Mutations in a minibinder against a methylated-DNA--protein-cysteine methyltransferase

The target is methylated-DNA--protein-cysteine methyltransferase from a Moraxellaceae bacterium.

Target sequence: MGEKQQAILMALNAIPEGHVTSYGEVARRAGLPGYARMVCRVLRDLPDRSTTPWWRVIRADGRFGMDEDCVAGREQRQRLRAEGVNMSASKVTGPWWQA

Starting binder sequence: MTKEEKIRAFLESKEDKLKRIYREALKIKEKEGEPAYFRYLYRQLKPILNELKKEFDLTDYEAIDRFFAVLRKVWREVEKQ

Co-folded model of the target and the binder:
Amino acid sequence: MGEKQQAILMALNAIPEGHVTSYGEVARRAGLPGYARMVCRVLRDLPDRSTTPWWRVIRADGRFGMDEDCVAGREQRQRLRAEGVNMSASKVTGPWWQA
Amino acid sequence: MTKEEKIRAFLESKEDKLKRIYREALKIKEKEGEPAYFRYLYRQLKPILNELKKEFDLTDYEAIDRFFAVLRKVWREVEKQ
């Protein structure tokens, strides 16, 4: 695992409970502006039992990024709802991870 | 002791250092902003994470999970003061 992937994992694990952020924002906070696609790859490659809070990462427009008809998309919605994140049927409205 | 108990003991031995790192990181965040804060944290935390990996033969993913469980506890303790 390279230094960039390690930095992304560290930024992911810093996302506070009850908050969401975007793929691009994770990359930026990892010191890797423009690396949103690598954030996606790191999230895809997480082990099944990882505690890295992958469900807190969504699209910048507030959409979930994973379809509701897949297991992970349903789990994401369930975990965000359990953490008290504000969402409608199609979007998350916040709270967003703030500095 | 089990492997998990040894990992926990290792990380508990680092808690005072982790608190000091976080306090300094918060000062950097206030003065220079969040990119500098994360860069400092990464630089300070990386050697401890790598020591954990090597000592217990862990992958990055395995080490990150255990490490951040302790970090979140430490960070909450610092923030209460």
């Amino acid at each position: 695992m390279g230094e960039k992937q390690q930095a992304i994992l560290m930024a992911l694990n810093a996302i506070p409970e009850g908050h969401v952020t975007s793929y691009g924002e994770v990359a930026r906070r990892a010191g890797l502006p423009g690396y949103a696609r690598m954030v996606c790859r790191v999230l895809r490659d997480l082990p099944d039992r990882s505690t890295t809070p992958w469900w807190r990462v969504i699209r910048a427009d507030g959409r979930f990024g994973m379809d509701e008809d897949c297991v992970a998309g349903r789990e994401q919605r369930q975990r965000l709802r359990a953490e008290g994140v504000n969402m409608s049927a199609s979007k998350v409205t916040g709270p967003w991870w703030q500095a | 002791m089990t492997k998990e108990e040894k990992i926990r003991a290792f990380l508990e031995s680092k808690e005072d250092k982790l608190k000091r790192i976080y306090r300094e990181a918060l000062k950097i965040k206030e003065k220079e902003g969040e990119p500098a804060y994360f860069r400092y944290l990464y630089r300070q935390l990386k050697p401890i994470l790598n020591e954990l990996k090597k000592e217990f033969d862990l992958t990055d993913y395995e080490a990150i999970d255990r490490f951040f469980a302790v970090l979140r506890k430490v960070w909450r303790e610092v923030e209460k003061q």

Every structure and binding outcome described here is computed, not measured.

1. After R72Y, is the binder predicted to bind the target more or less avidly? Less avidly, it seems. Arg72, on the binder's third helix, only grazes the target's Asn13 and Thr51, yet with tyrosine there the complex cannot be modelled reliably. Such light contact does not explain the loss, though a stiff ring may suit this polar spot less than a flexible arginine. The starting design remains the parent sequence.

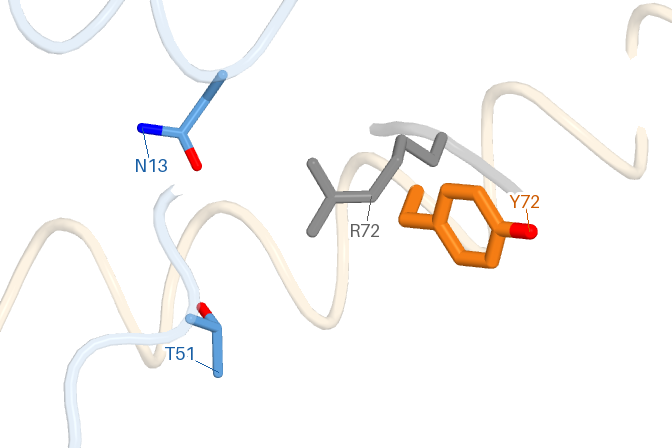
R72Y near target Asn13 and Thr51, with the old side chain gray, the new one orange and target residues blue. Here and below, any dashes link polar atoms that lie close in one sampled model; a bond that most other predictions lack is treated as absent in the text.

2. How does predicted binding shift, if at all, with L49A? It shifts downward. Leu49, on the binder's second helix, rests against the target's Gln6, and the alanine mutant finds no convincing placement. A methyl group is probably too short to fill that space. The parent sequence stays.

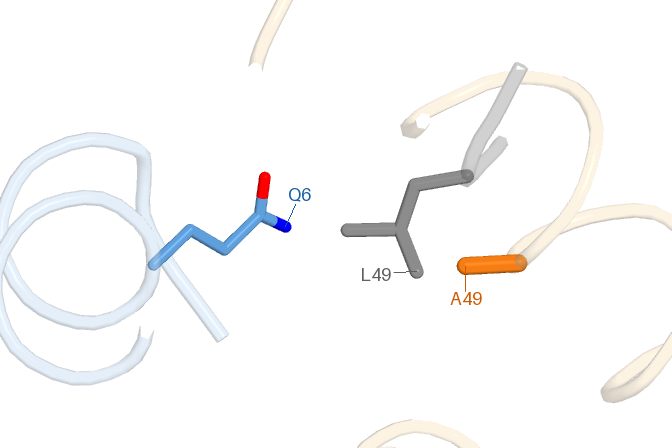
L49A beside target Gln6.

3. Do I64V and F68Y together confer improved recognition of the target? Yes, predicted recognition improves. On the third helix, the smaller Val64 still meets the target's Leu9, and Tyr68 covers its Met10 and Asn13 as phenylalanine did. The binder's Arg72 gains a hydrogen bond to target Thr51, while contacts from its Glu34, Phe38 and Leu45 to target Ala99, Ala14 and Met10, respectively, fall away. The binder may be settling differently, but neither mutation can be credited alone. This mutant becomes the parent sequence.

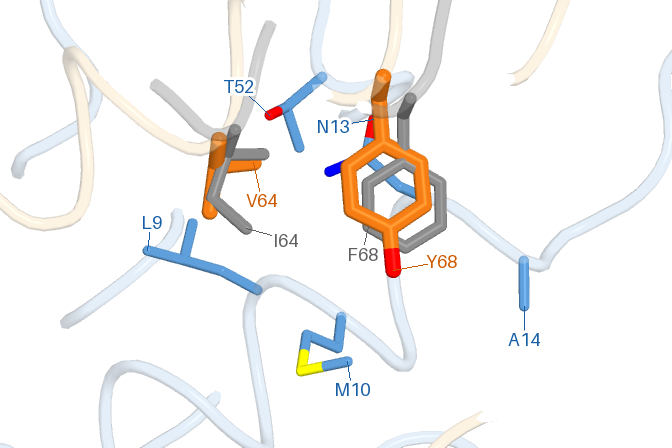
I64V and F68Y with target Leu9, Met10, Asn13 and Ala14.

4. Does the combination of K31E, D65E and Y68F make the binder stick better? No, it makes predicted binding worse. Position 31, on the first helix, has no lasting target contact with either charge. The longer Glu65 keeps hydrogen bonds to the target's Ser50 and the backbone of its Thr51, but trades the Thr51 side chain for Thr52. Phe68 adds contact with target Ala14, and the binder's Arg72 moves from target Thr51 to the backbone of Asn13. These exchanges reveal no clear culprit, and none of the mutations is kept.

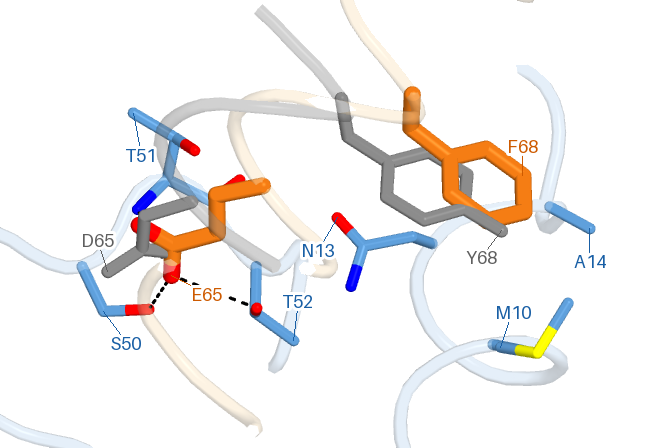
D65E and Y68F with target Met10, Asn13, Ala14 and Ser50 to Thr52.

5. Does pairing F38Y with D60E hurt binding? Yes, predicted binding suffers badly. In the parent sequence, Phe38 on the second helix lies against the target's Arg29 and Trp97, and Asp60 hydrogen bonds to its Gln5 and Gln6. The mutant yields no dependable complex. An added hydroxyl could crowd the first site, or a longer acid could overshoot the second. Both mutations are dropped.

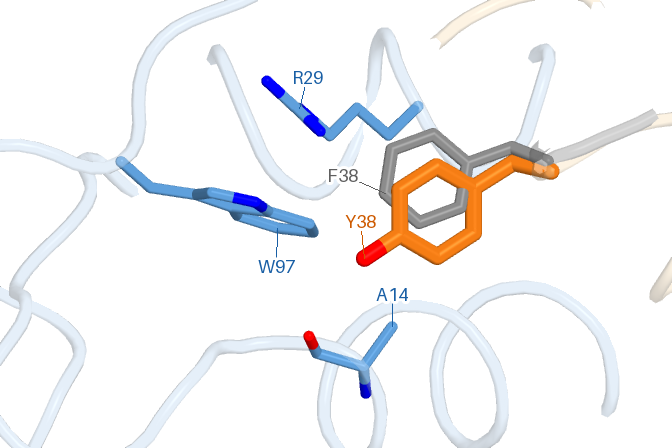
F38Y, laid onto the parent sequence's pose, with target Ala14, Arg29 and Trp97.

6. Would Y42W, L49H and D60A leave the binder binding any differently from the parent sequence? Yes, much more weakly, by prediction. The binder's Tyr42 and Leu49 normally flank the target's Met10, also touching its Ala7 and Gln6 respectively, and the mutant has no trustworthy arrangement on that surface. Tryptophan adds bulk, histidine brings polarity to a greasy contact, and alanine cannot form the side-chain hydrogen bonds of Asp60. Any of these might be responsible, and all are discarded.

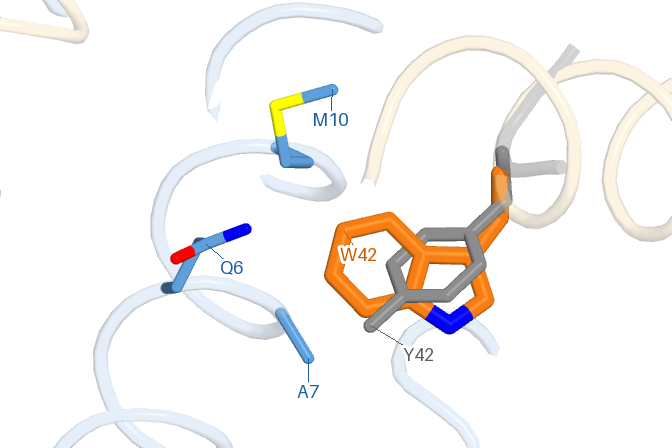
Y42W with target Gln6, Ala7 and Met10.

7. After Y61R and R72Q, is modelled binding more or less avid? Far less avid, it seems. The binder's Tyr61, early in the third helix, hydrogen bonds to the target's Gln5 and nestles among its Leu9, Asp45, Leu46 and Pro47. Arginine puts a charge into this largely nonpolar niche, while glutamine at 72 may fall short of target Thr51. No reliable complex emerges to separate the effects, and the parent sequence stands.

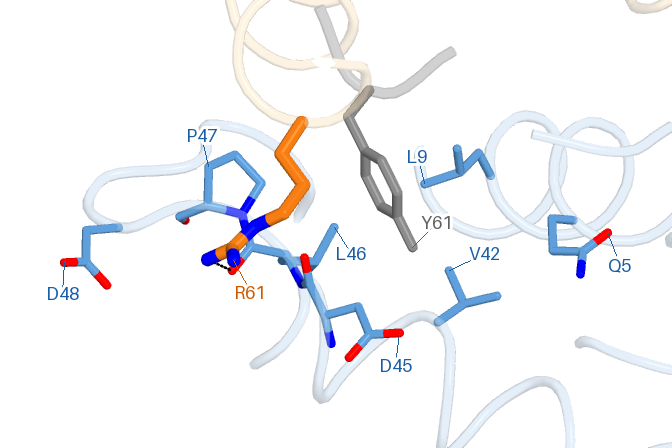
Y61R with target Gln5, Leu9 and Asp45 to Pro47.

8. Which way, if any, does predicted binding shift with D65E and R72L? It shifts sharply downward. The binder's Asp65 hydrogen bonds to Ser50 and Thr51 in a target loop, and its Arg72 also bonds to Thr51. The mutant cannot be placed with confidence. Glutamate could still reach this loop in mutant 4, whereas a leucine side chain cannot hydrogen bond at all, so position 72 is a reasonable but unproven suspect. Neither mutation is retained.

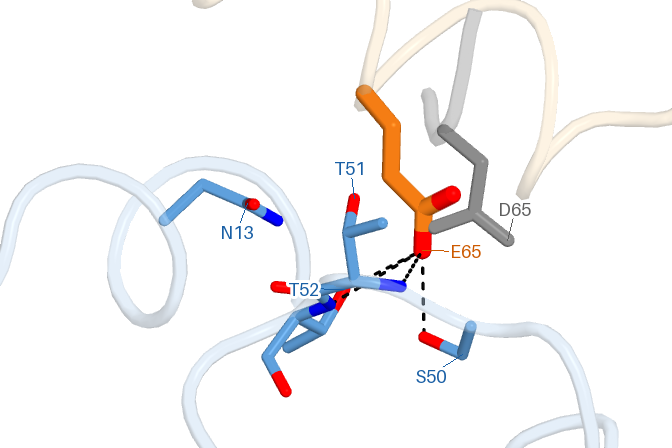
D65E with target Asn13, Ser50, Thr51 and Thr52.

9. Do K53T and Y61A confer improved recognition? No, predicted recognition worsens. Lys53, on the second helix, merely brushes the target's Gln6, and threonine makes no persistent contact. Ala61 holds on to target Pro47 but gives up Gln5, Leu9, Asp45 and Leu46, and the neighbouring binder residue Asp60 loses its hydrogen bond to target Gln6. Emptying the ring's niche is the likelier cause, although it is not tested alone. The parent sequence is unchanged.

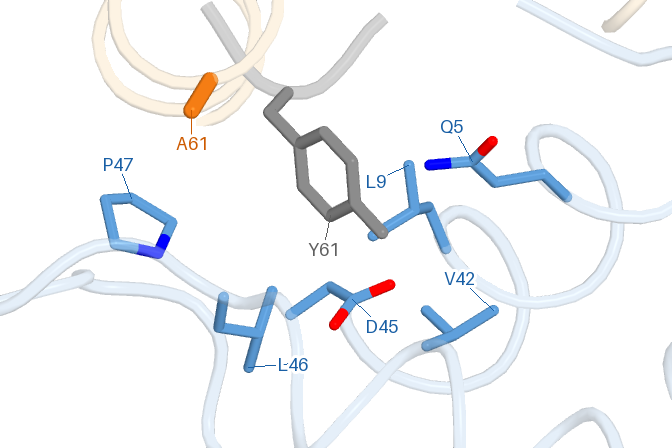
Y61A with target Gln5, Leu9 and Asp45 to Pro47.

10. Does Y42F make the binder stick better to the target? No, it makes predicted binding worse. Without its hydroxyl, the ring stays on the target's Met10 but swaps Ala7 for Ala11. The binder's Glu34 regains target Ala99 and its Tyr68 hydrogen bonds to the backbone of target Met10, while its Arg72 lets go of target Thr51. That lost bond may matter, but the contacts give no firm explanation. The mutant is set aside.

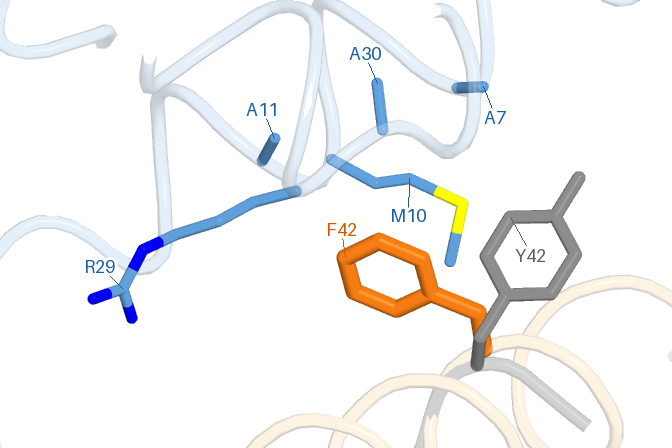
Y42F with target Ala7, Met10 and Ala11.

11. Does combining Y42F, L49M and Y68F hurt binding? No, it is predicted to help greatly. Phe42 lies on the target's Met10, Ala11 and Ala14, Phe68 extends from Met10 and Asn13 to Ala14, and Met49 keeps leucine's contacts with Gln6 and Met10. The binder's Lys29 and Glu34 reach target Ala99, although Glu34 also nears the like-charged target Glu25, and the binder's Asp60 and Tyr61 release target Gln5. Y42F fared worse alone, and Y68F was part of the weaker mutant 4. Perhaps the rings and the flexible methionine fit around target Met10 best as a set, but L49M is never tested singly. All three enter the parent sequence.

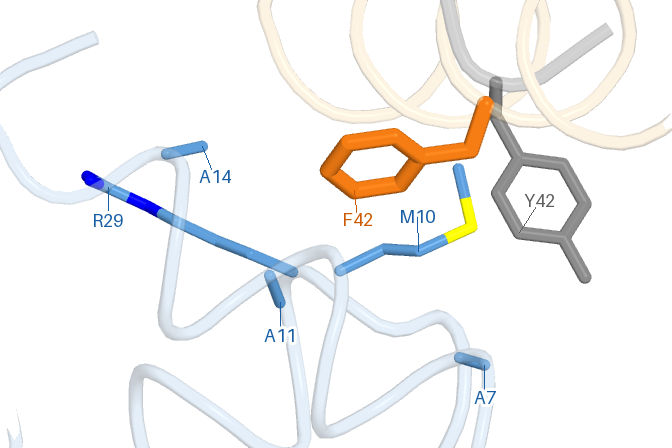
Y42F with target Ala7, Met10, Ala11 and Ala14.

12. Would K29R with R72V leave the binder binding any differently? Yes, it is expected to bind far more weakly. In the parent sequence, Lys29 on the first helix touches the target's last residue, Ala99, and Arg72 now hydrogen bonds to the backbone of target Asn13. The mutant has no credible modelled fit. K29R preserves the charge, whereas valine removes both charge and reach and favors helices less, so R72V seems the more probable cause. Both are left behind.

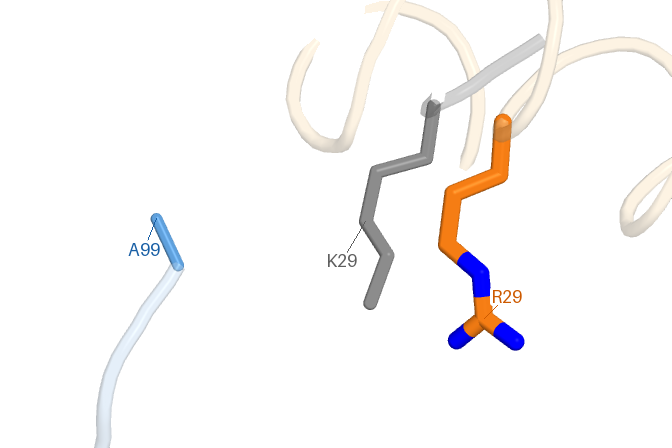
K29R beside target Ala99.

13. After Y61W and F68I, is the binder predicted to bind more or less avidly? Much less avidly, it seems. The binder's Tyr61 sits against target Met1, Leu9, Leu46 and Pro47, and its Phe68 spans target Met10, Asn13 and Ala14. With both replaced, the binder's position becomes uncertain. Tryptophan may be too large for the first site, or branched isoleucine a poor substitute for a flat ring at the second. The parent sequence keeps both original rings.

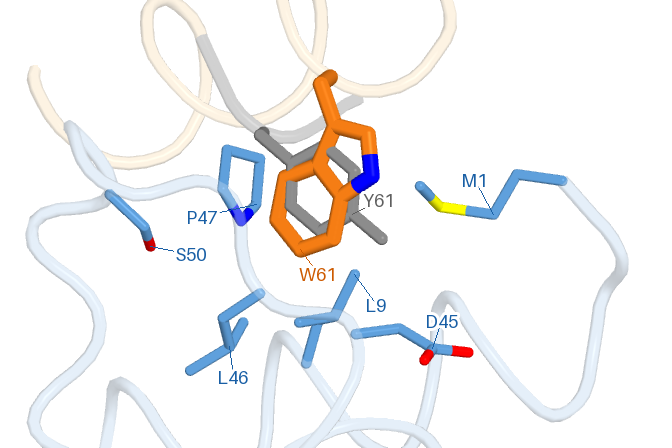
Y61W with target Met1, Leu9, Leu46 and Pro47.

14. How does predicted binding shift with F38Q, F42I and Y61E? It shifts far downward. These mutations remove the binder's rings from the target's Arg29, Trp97 and Ala99, from its Met10, Ala11 and Ala14, and from its niche by Leu9 and Leu46. No convincing complex remains. Lost aromatic packing is a plausible reason, perhaps compounded by an acid facing leucines, but the blame cannot be divided. Nothing is carried forward.

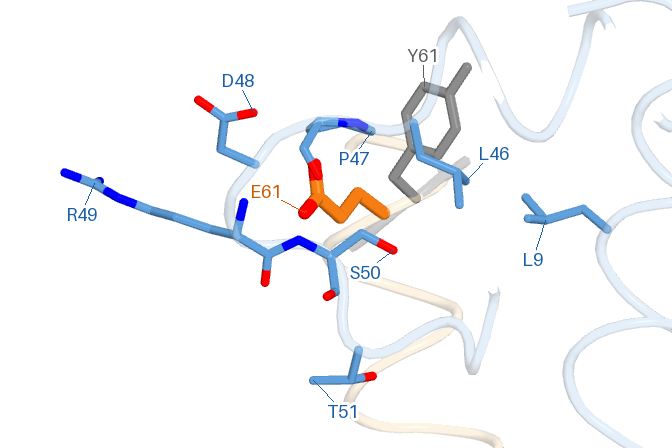
Y61E, laid onto the parent sequence's pose, with target Leu9, Leu46 and Pro47.

15. Does E34P confer improved recognition of the target? Yes, predicted recognition improves. Glu34, at the start of the second helix, forms a salt bridge with the target's Arg29 and a hydrogen bond to the backbone of its Ala99, but sits close to its Glu25. Proline keeps only the packing against Ala99, and the binder's Tyr61 recovers its hydrogen bond to target Gln5. Relief of charge repulsion may outweigh the lost bonds, and proline is often comfortable in a helix's first turn. This mutant becomes the parent sequence.

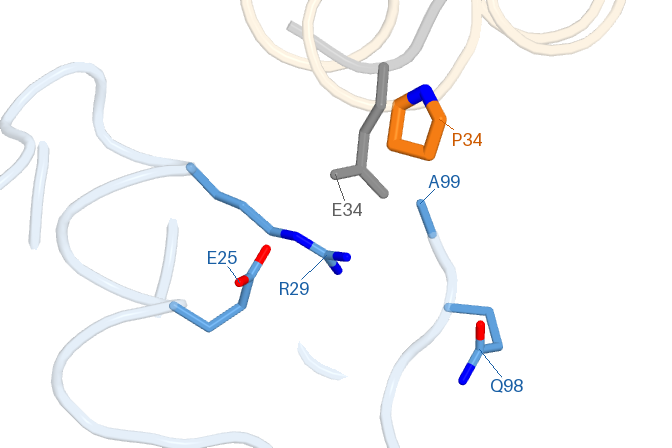
E34P with target Glu25, Arg29, Gln98 and Ala99.

16. Do K46L and Y61F make the binder stick better? No, they make predicted binding worse. Lys46, on the second helix, forms a salt bridge with the target's Glu3 and touches its Met10. Leucine packs against Gln6 and Met10 but cannot pair with the acid. Phe61 stays in its niche without the hydrogen bond to target Gln5. The binder's Leu45 gains target Met10, while its Val64 and Trp75 lose target Asn13 and Ala14. Either missing polar interaction could matter, and the pair is rejected.

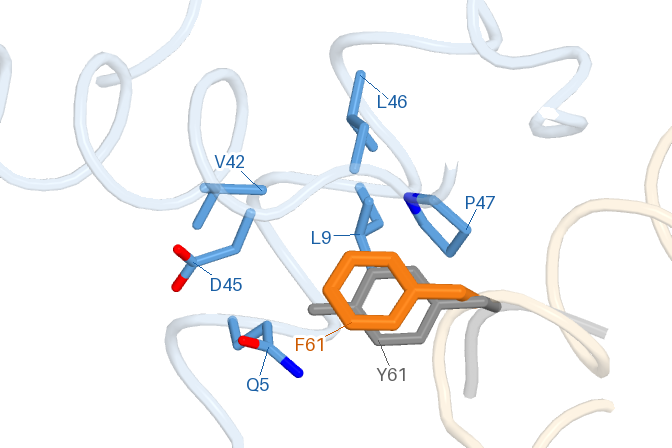
Y61F with target Gln5, Leu9 and Asp45 to Pro47.

17. Does K6R hurt binding to the target? No, it is predicted to be essentially neutral. Position 6, on the binder's first helix, makes no sustained target contact as lysine or arginine, and the charge is preserved. The parent sequence keeps lysine.

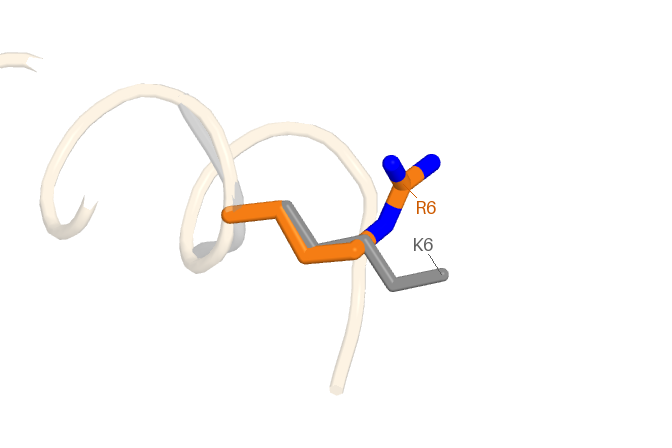
K6R, with no target residue close enough to be drawn.

18. Would Y61F alone leave the binder binding any differently from the parent sequence? No, essentially no differently in the prediction. Phenylalanine retains the target's Leu9, Leu46 and Pro47, and rests against its Gln5 instead of hydrogen bonding to it. The binder's Lys46 slips off target Met10. The hydroxyl thus appears dispensable, which points to K46L, and perhaps its broken salt bridge, as the trouble in mutant 16. Tyr61 stays.

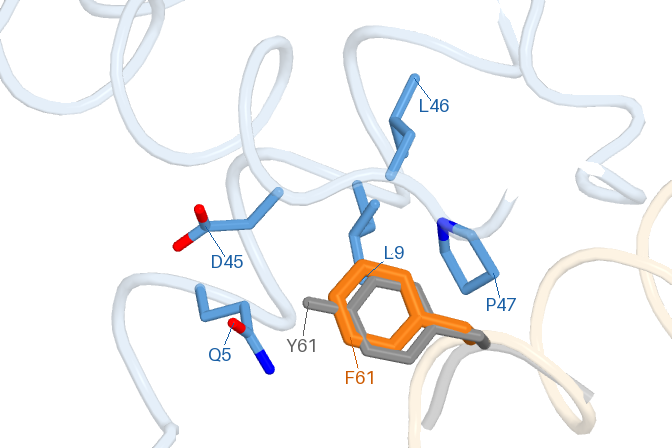
Y61F with target Gln5, Leu9, Leu46 and Pro47.

The best design is mutant 15, which carries E34P, Y42F, L49M and I64V relative to the start, position 68 having returned to phenylalanine. Its interface is modelled with confidence, and it is predicted to bind far better than the starting design.

Final binder sequence: MTKEEKIRAFLESKEDKLKRIYREALKIKEKEGPPAYFRYLFRQLKPIMNELKKEFDLTDYEAVDRFFAVLRKVWREVEKQ

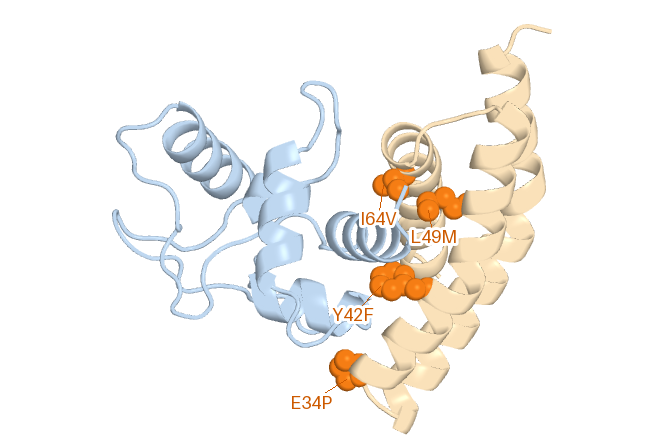
The final complex, with the target pale blue, the binder pale orange and side chains that differ from the start as orange spheres.

The predictions favor a binder that surrounds the target's Met10 and Ala14 with nonpolar side chains: Phe42, Met49 and Phe68 as a set, with Val64 on the adjacent target Leu9. They also favor Phe38 against target Arg29 and Trp97, and tyrosine or phenylalanine at binder position 61 for the niche formed by target Leu9, Leu46 and Pro47.

Around this core, the preferred binder has Lys46 paired with target Glu3, short acids at 60 and 65 bonding to target Gln6 and Thr51, Arg72 reaching target Asn13, and proline rather than an acid at 34, near target Glu25. The predictions discourage shrinking position 49 to alanine and replacing Arg72. Mutants that swap the interface rings for tryptophan or nonaromatic side chains also fare worse, though those mutations, like the ones at 60 and 65, are seen only in combinations.